The target was the delta subunit of 2-oxoisovalerate ferredoxin oxidoreductase from Euryarchaeota.

Target sequence: MADVSYPIIHKEECKGCGRCVLGCSQNVIKIGSELNKAGYRYAYYSGEGCSGCRDCFLTCPEPLALEVYVYTKKEEDND

Starting nanobody binder, numbered sequentially along the chain: QVQLVESGGGSVQAGGSLRLSCAASGTISDIDLYGWFRQAPGKEREGVAALLPYYDETYYADSVKGRFTVSLDNAKNTVYLQMNSLKPEDTALYYCAAQLRSEYLSFRDYGMDYWGQGTQVTVSA

Computed backbone of the complex, before any changes:
């Protein structure tokens, strides 16, 4: 489980295909009603609840449209 | 850590083909994404192709889709970039890069953790 995680959506690169919405098990990515400069509806993040699974990036056909930030505080391992 | 060594660059006439190689060594099991980037004179470095080894997924910049193919030979730990139908606009210094499973998953250069030294590709008209 990530301590901090969120998708980064670059709206001008998104073409509104919706794969990231379907791919998000936490249901925190939506397709908005606004259009970017190229005329596409684009995805946005609700602002909370991302698990850091990265599935949205993996399914997105526009590699410059999505990034995922995931920070996990390292656990001490005394074994 | 990870070391990346590119090879296979050279000069070719427009319409020709080249295959670049990137031999990876070190703690390569931690690599989430291999990327190929290029920088032409006077331009910013741009992403060209990427491969996610554990998902067998590939990504390409629009300018190279249909002409370039990225692949991985796991036995040799070597990433290839097959470049076909080369154009003078493809002339650049080509870099191999790697991104660890860590804080970013991104096709952008600031997301990459390791870089090779680059190999020159020159395409003449």
């Amino acid at each position: 489980m990530a301590d901090v995680s969120y998708p980064i959506i670059h709206k001008e690169e998104c073409k509104g295909c919706g794969r990231c919405v379907l791919g998000c098990s936490q249901n925190v990515i939506k397709i908005g009603s606004e259009l970017n400069k190229a005329g596409y509806r684009y995805a946005y993040y609700s602002g909370e609840g991302c698990s850091g699974c990265r599935d949205c990036f993996l399914t997105c056909p526009e590699p410059l449209a999505l990034e995922v930030y995931v920070y996990t505080k390292k656990e001490e391992d005394n074994d | 850590q990870v070391q990346l060594v590119e090879s296979g660059g050279g000069s070719v006439q427009a319409g020709g083909s080249l295959r670049l190689s990137c031999a990876a060594s070190g703690t390569i099991s931690d690599i989430d994404l291999y990327g190929w980037f290029r920088q032409a004179p006077g331009k910013e470095r741009e992403g060209v192709a990427a491969l996610l080894p554990y998902y067998d997924e590939t990504y390409y910049a629009d300018s190279v889709k249909g002409r370039f193919t990225v692949s991985l030979d796991n036995a040799k730990n070597t990433v290839y970039l097959q470049m076909n139908s080369l154009k003078p606009e493809d002339t650049a210094l080509y870099y191999c890069a790697a991104q660890l499973r860590s804080e970013y998953l991104s096709f952008r250069d600031y997301g990459m953790d390791y870089w090779g030294q680059g190999t020159q590709v020159t395409v003449s008209a």

All structures were computer models, and effects on binding were predicted from their interfaces rather than measured.

In round 1, the predicted consequence of Leu105→Val in the binder's CDR3 was weaker binding. Leu105 had rested against target Arg54 and Phe57 while forming a main-chain hydrogen bond with target Val68. The valine variant could not be placed reliably on the target. Valine is shorter and branches next to the backbone, so it may have lacked the reach or shape to fill this site. The starting design remained the parent sequence.

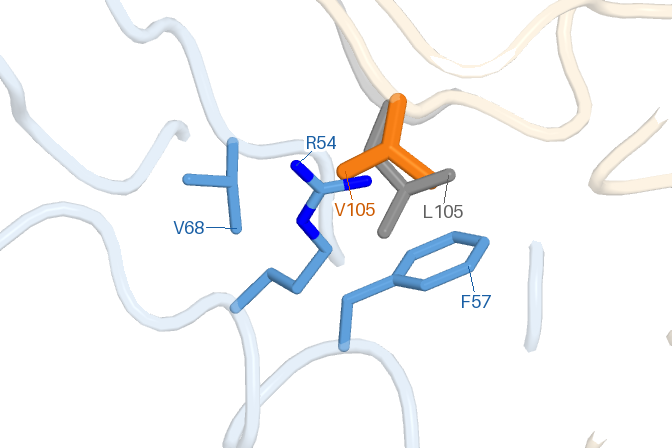
Leu105→Val is shown with the old side chain in gray, the new one in orange, and target Arg54, Phe57 and Val68 in blue. Here and below, any dashes link polar atoms that lie close in one sampled model; a bond that most other predictions lack is treated as absent in the text.

Glu103→Leu with Leu105→Thr, in round 2, merited attention because the pair was predicted to impair binding. In the parent, CDR3 residue Glu103 lay against target Tyr69 and paired its backbone with that of target Val70. No dependable binding mode emerged for the variant. Threonine shares valine's branching and is more polar, which may again have disturbed packing at binder position 105, but the two effects could not be separated.

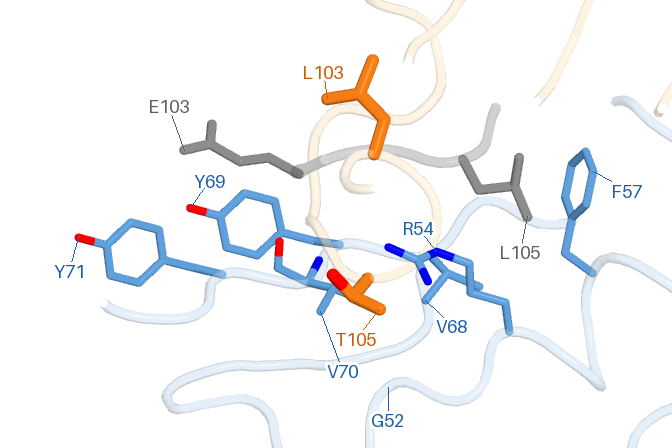
Glu103→Leu and Leu105→Thr are overlaid on the parent pose near target Arg54, Phe57, Tyr69 and Val70.

Modeling in round 3 suggested that, upon Ile28→Thr, Glu103→Pro and Gly111→Ala, the binder gained affinity. Pro103 kept both the packing against target Tyr69 and the backbone bond to target Val70. Binder positions 28 in CDR1 and 111 in CDR3 made no consistent contact before or after, so the contacts did not explain the gain. Proline and alanine may have stiffened CDR3 in its bound shape. All three substitutions entered the parent sequence.

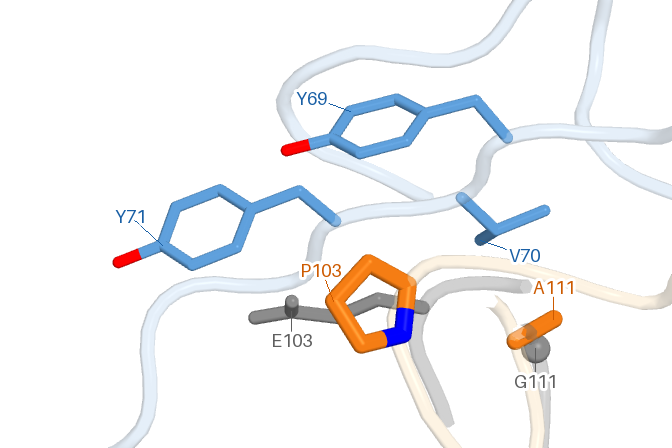
Glu103→Pro and Gly111→Ala are shown with target Tyr69, Val70 and Tyr71.

Round 4 introduced Leu52→Arg, Pro103→Ile and Phe107→Tyr. Predicted affinity worsened greatly. In the parent, Leu52 in CDR2 met target Phe57, and Phe107 in CDR3 met target Pro63. The variant's position on the target was uncertain. Adding a charge and a hydroxyl at this nonpolar surface could have been costly, as could removing the proline's restraint on the loop.

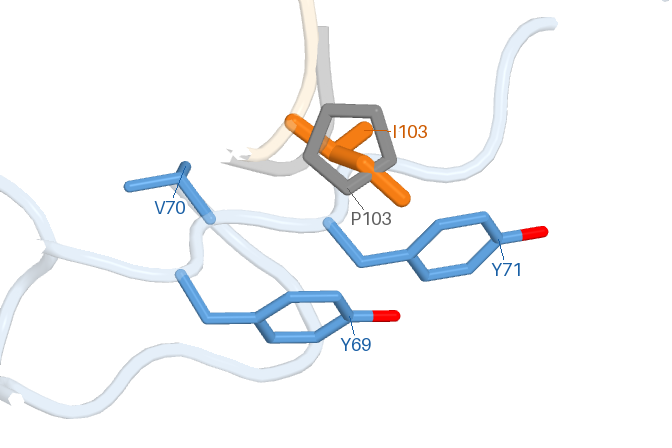
Pro103→Ile is shown beside target Tyr69, Val70 and Tyr71.

Against the parent sequence, Leu52→Phe, Ser106→Leu and Arg108→Lys in round 5 were expected to bind far less well. Binder Ser106 had hydrogen-bonded to target Glu67. Binder Arg108 had lain across target His10, Leu64 and Glu67, bonding to the backbone of that leucine. The variant gave no trustworthy complex, but leucine cannot replace serine's hydroxyl, and lysine lacks arginine's broad, flat hydrogen-bonding group. Either loss could have contributed, as could the added bulk in CDR2.

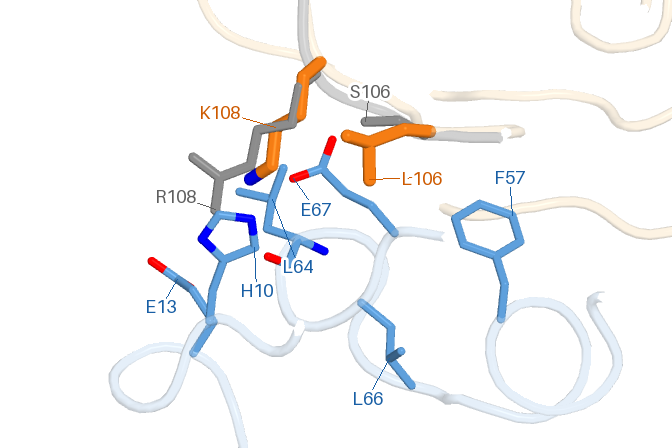
Ser106→Leu and Arg108→Lys are overlaid on the parent pose near target His10, Leu64 and Glu67.

In round 6, the computed consequence of Tyr59→Phe, Ser102→Val and Ser106→Asp was much weaker binding. Tyr59 in CDR2 had contacted target Phe57 and Pro63 and bonded to the backbone of target Leu58, whereas binder Ser102 only grazed target Val70. The new contacts could not be established. Plausible causes included removal of the tyrosine hydroxyl and repulsion between the new aspartate and target Glu67.

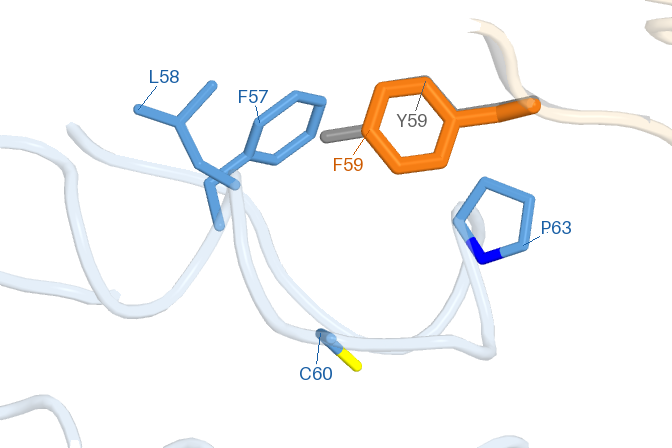
Tyr59→Phe is overlaid on the parent pose beside target Phe57, Leu58 and Pro63.

Ser102→Gln, made alone in round 7, was of interest because it greatly improved predicted binding. Where serine had scarcely reached the target, glutamine packed against target Tyr71 and hydrogen-bonded to the backbone of target Thr72. Its longer polar side chain apparently extended the grip of CDR3 along the target strand.

Nearby, binder Arg101 exchanged a close like-charge approach to target Arg54 for a backbone hydrogen bond with it. Binder Leu52 lost its contact with target Phe57, and binder Asp62 its salt bridge with target Lys15. Gln102 was carried forward.

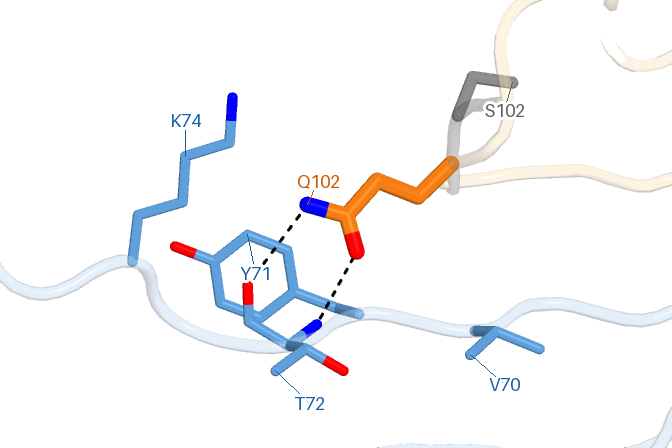
Ser102→Gln is shown with target Val70, Tyr71 and Thr72.

Modeling in round 8 indicated that, with Tyr55→Leu, Phe107→Gln and Arg108→Lys, the binder lost much of its affinity. Tyr55 in CDR2 had leaned on target Leu58, and binder Phe107 on target Pro63. No convincing arrangement was found for the variant. Removing both aromatic rings may have thinned the nonpolar packing, while lysine may have failed to reproduce arginine's contacts around target Leu64.

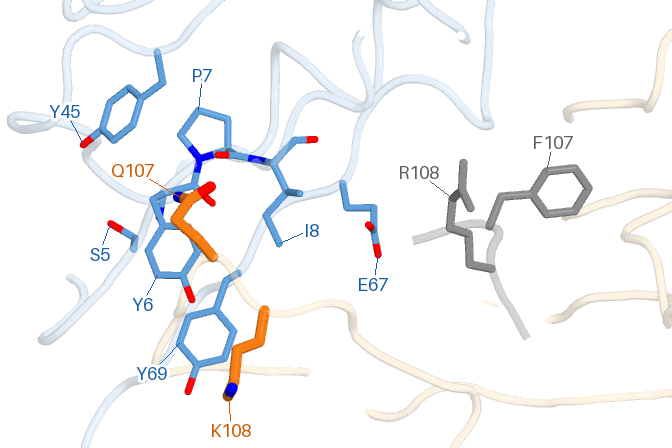
Phe107→Gln and Arg108→Lys are overlaid on the parent pose with target Tyr6, Ile8, Glu67 and Tyr69.

Round 9 tested Tyr54→Arg, Gln102→Ser and Phe107→Leu. Computed affinity fell sharply. Serine gave up the contacts with target Tyr71 and Thr72, and binder Arg101 lost its bond to target Arg54. Leu107 touched both Phe57 and Pro63 of the target, although binder Tyr59 no longer met that proline. Binder position 54 in CDR2 had no stable contact in either form. Loss of the glutamine was a likely cause, but this round did not isolate it.

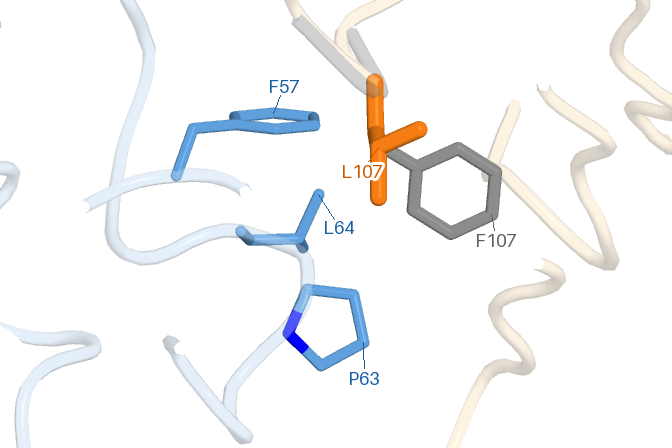
Phe107→Leu is shown with target Phe57, Pro63 and Leu64.

Relative to the parent sequence, Leu105→Phe with Phe107→Asp in round 10 lost heavily on predicted binding. The original side chains had together covered target Arg54, Phe57 and Pro63, and the variant could not be positioned with confidence. Phenylalanine may have been too bulky for the leucine's site, and aspartate would be costly to bury against a proline ring.

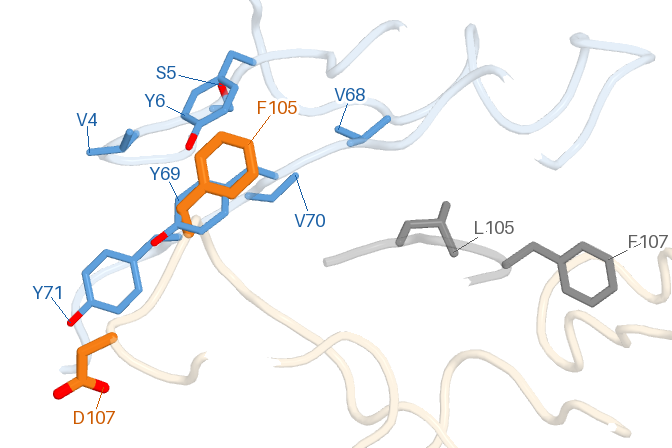
Leu105→Phe and Phe107→Asp are overlaid on the parent pose with target Tyr6, Val68, Tyr69 and Val70.

In round 11, the modeled result of Tyr55→Glu, Tyr59→Phe and Ser106→Lys was a large drop in binding. The two CDR2 tyrosines had engaged the target helix at Phe57 and Leu58, a nonpolar patch unlikely to suit glutamate. Lysine might in principle have paired with target Glu67, but may have been too long for the space serine occupied. Without a reliable model of the complex, these explanations remained tentative.

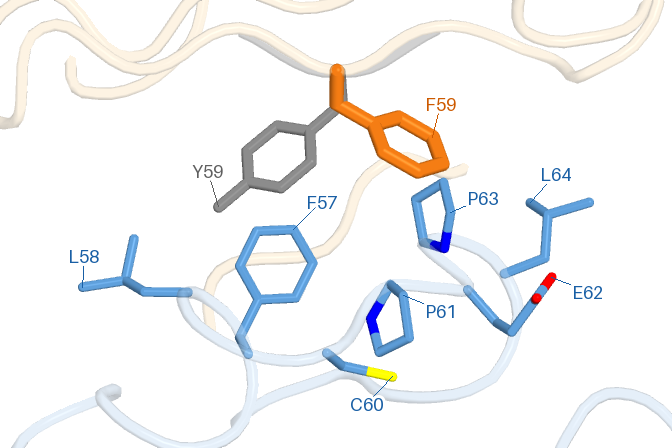
Tyr59→Phe is overlaid on the parent pose near target Phe57, Leu58, Cys60 and Pro63.

Ser106→Tyr with Arg108→Lys, in round 12, deserved a look because it severely impaired predicted binding. Both original residues had contacted target Glu67, and the variant's binding geometry was unresolved. Tyrosine retains a hydroxyl but holds it much farther from the backbone. A need for a small hydrogen-bond donor at binder position 106 would fit the leucine, aspartate, lysine and tyrosine variants, although none was tested alone.

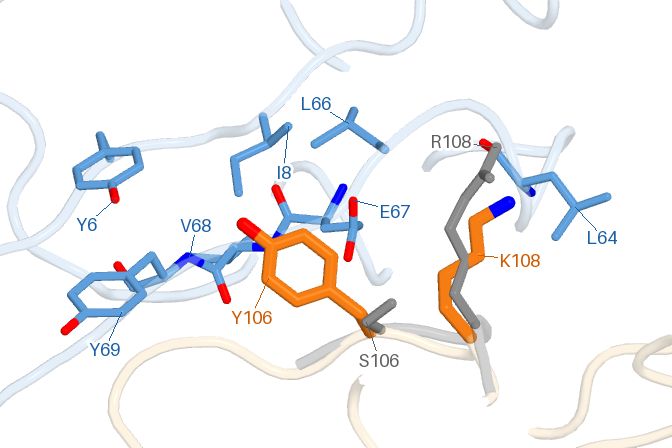
Ser106→Tyr and Arg108→Lys are overlaid on the parent pose with target Ile8, Leu64, Glu67 and Tyr69.

Modeling in round 13 suggested that, after Asp32→Gln in CDR1 and Glu57→Ala in CDR2, the binder gained affinity. Gln32 only brushed target Arg54, binder position 57 made no persistent contact in either form, and binder Arg108 lost its packing against target Leu64. These contacts did not account for the improvement, though removing two negative charges may have had an indirect effect. Both substitutions joined the parent sequence.

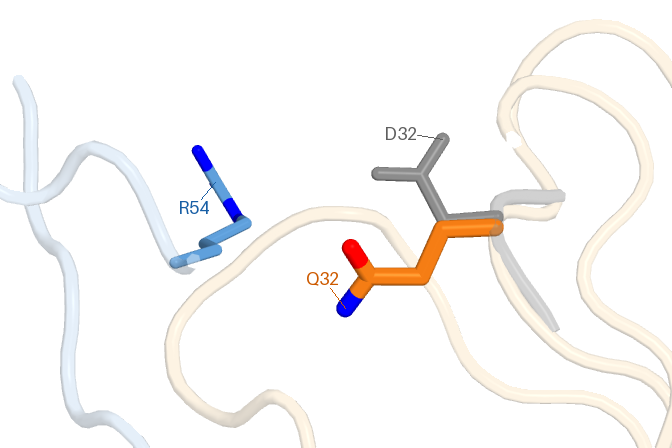
Asp32→Gln is shown with target Arg54.

Round 14 combined Pro103→Ser, Tyr104→Trp and Arg108→Asn in CDR3. Predicted affinity declined steeply. Tryptophan kept tyrosine's contacts with target Ile8 and Tyr69 and also reached target Glu67 and Val68. However, Ser103 retained only the backbone bond to target Val70, and the short Asn108 barely reached target His10 and no longer bonded to target Leu64. Binder Gln102 also lost its bond to target Thr72. The broader aromatic contact apparently could not offset these losses.

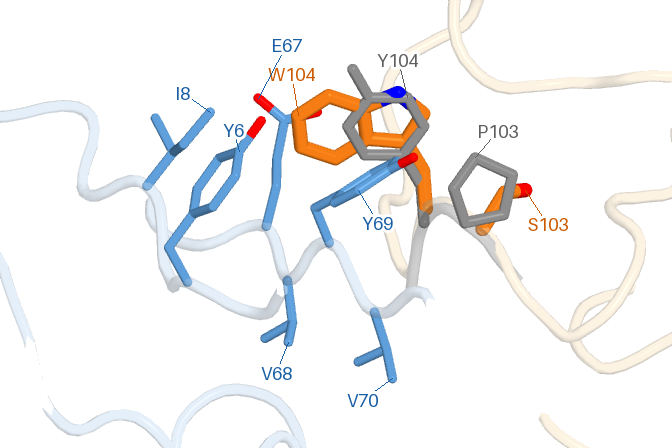
Pro103→Ser and Tyr104→Trp are shown with target Ile8, Glu67, Val68, Tyr69 and Val70.

Against the parent sequence, Tyr55→Trp, Phe107→Tyr and Arg108→Gln in round 15 were predicted to lose on binding by a wide margin. Trp55 added contact with target Arg54, and Tyr107 with target Phe57. Gln108 kept the bond to target Leu64 but packed against target Glu67 instead of His10. Meanwhile, binder Tyr59 lost its hold on target Phe57 and Leu58, and binder Arg101 its bond to target Arg54. The larger rings may have gained their contacts by displacing neighbors.

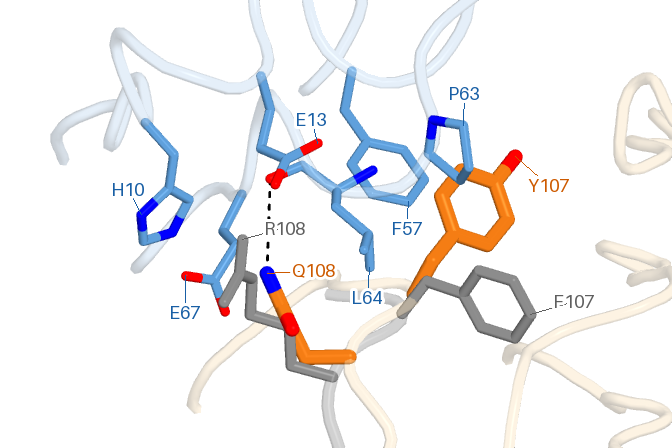
Phe107→Tyr and Arg108→Gln are shown with target His10, Phe57, Pro63, Leu64 and Glu67.

In round 16, the predicted consequence of Gln102→Ser alone was much weaker binding. The contacts with target Tyr71 and Thr72 disappeared, as did the bond between binder Arg101 and target Arg54. Binder Leu52 and Tyr59 gained interactions with target Phe57, but these evidently did not compensate. The reversal supported the importance of glutamine here and suggested that its removal could have explained round 9.

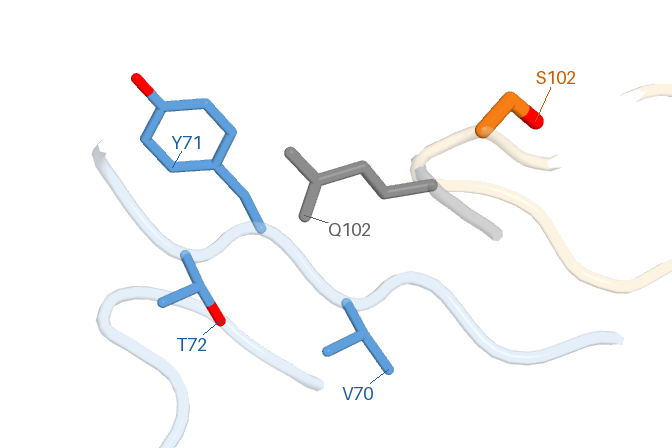
Gln102→Ser is shown with target Val70, Tyr71 and Thr72.

Phe107→Leu, Asp109→Glu and Asp113→Asn, in round 17, merited attention because together they improved predicted binding. As in round 9, leucine reached target Phe57 as well as Pro63. Binder Arg108 gained a hydrogen bond to target His10 and recovered its packing against target Leu64. In exchange, binder Tyr59 lost its contacts with target Leu58 and Pro63, and binder Arg101 its bond to target Arg54.

CDR3 positions 109 and 113 formed no lasting contacts before or after. A better fit of leucine was therefore plausible, but indirect effects of the other substitutions, including removal of another negative charge, could not be excluded. All three were retained.

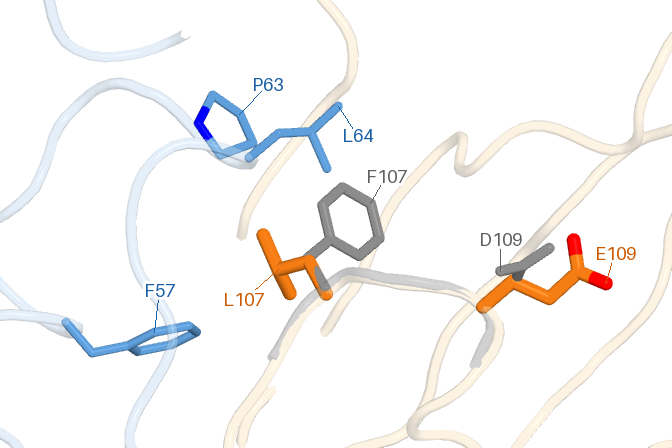
Phe107→Leu and Asp109→Glu are shown with target Phe57, Pro63 and Leu64.

Modeling in round 18 suggested that, upon Pro103→Gly and Leu105→Pro, the binder suffered a large loss of affinity. Both positions had formed main-chain bonds with the target strand, at Val70 and Val68 respectively, and the variant adopted no well-defined placement. Proline at binder position 105 removed both a backbone NH and the leucine side chain, while glycine probably loosened the loop. The parent sequence was kept.

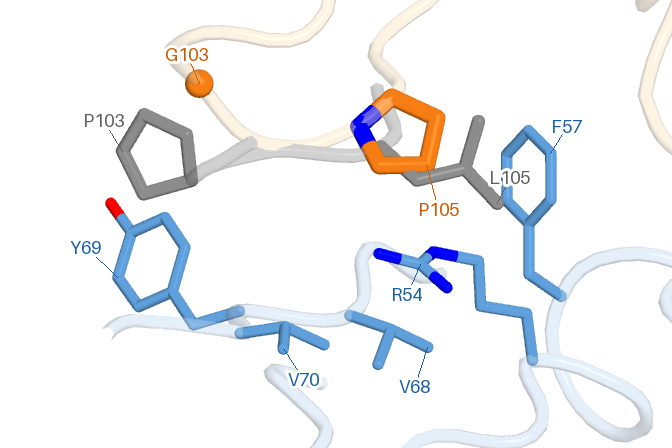
Pro103→Gly and Leu105→Pro are shown with target Arg54, Phe57, Val68, Tyr69 and Val70.

The best design overall came from round 17 and was predicted to bind far better than the starting nanobody, with a confidently modeled interface. It carried Ile28→Thr, Asp32→Gln, Glu57→Ala, Ser102→Gln, Glu103→Pro, Phe107→Leu, Asp109→Glu, Gly111→Ala and Asp113→Asn.

Final sequence: QVQLVESGGGSVQAGGSLRLSCAASGTTSDIQLYGWFRQAPGKEREGVAALLPYYDATYYADSVKGRFTVSLDNAKNTVYLQMNSLKPEDTALYYCAAQLRQPYLSLREYAMNYWGQGTQVTVSA

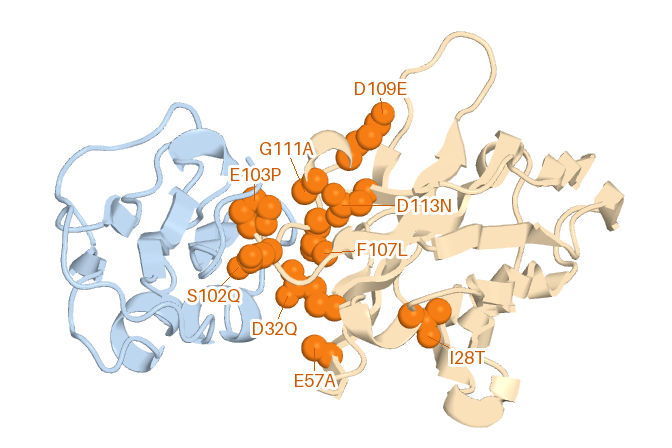
The whole final complex is shown with the target in pale blue, the binder in pale orange, and side chains that differ from the start as orange spheres.

The predictions favored a binder whose CDR3 ran along the target strand from Glu67 to Thr72, held by backbone bonds from binder positions 103 and 105. The clearest side-chain preferences, each supported by single substitutions, were glutamine over serine at binder position 102, long enough to reach target Tyr71 and Thr72, and leucine over valine at binder position 105, against target Arg54 and Phe57. Between them, binder Pro103 and Tyr104 supplied ring packing against target Tyr69.

The favored design also offered hydroxyls to target Glu67 from binder Ser106 and Tyr110, a nonpolar Leu107 to target Phe57 and Pro63, and the long Arg108 to target His10, Leu64 and Glu67. In CDR2, Tyr55 and Tyr59 covered the target helix at Arg54, Phe57 and Leu58. These preferences were less certain because they rested on combined substitutions or, for binder Tyr110, on contacts alone.

Within those limits, the predictions argued against shortening binder residue 102, replacing Leu105 or Arg108, enlarging Ser106, or directing polar and charged side chains at the target's nonpolar patch around Phe57 and Pro63. They also disfavored designs in which larger aromatic rings added contacts while neighboring hydrogen bonds were lost.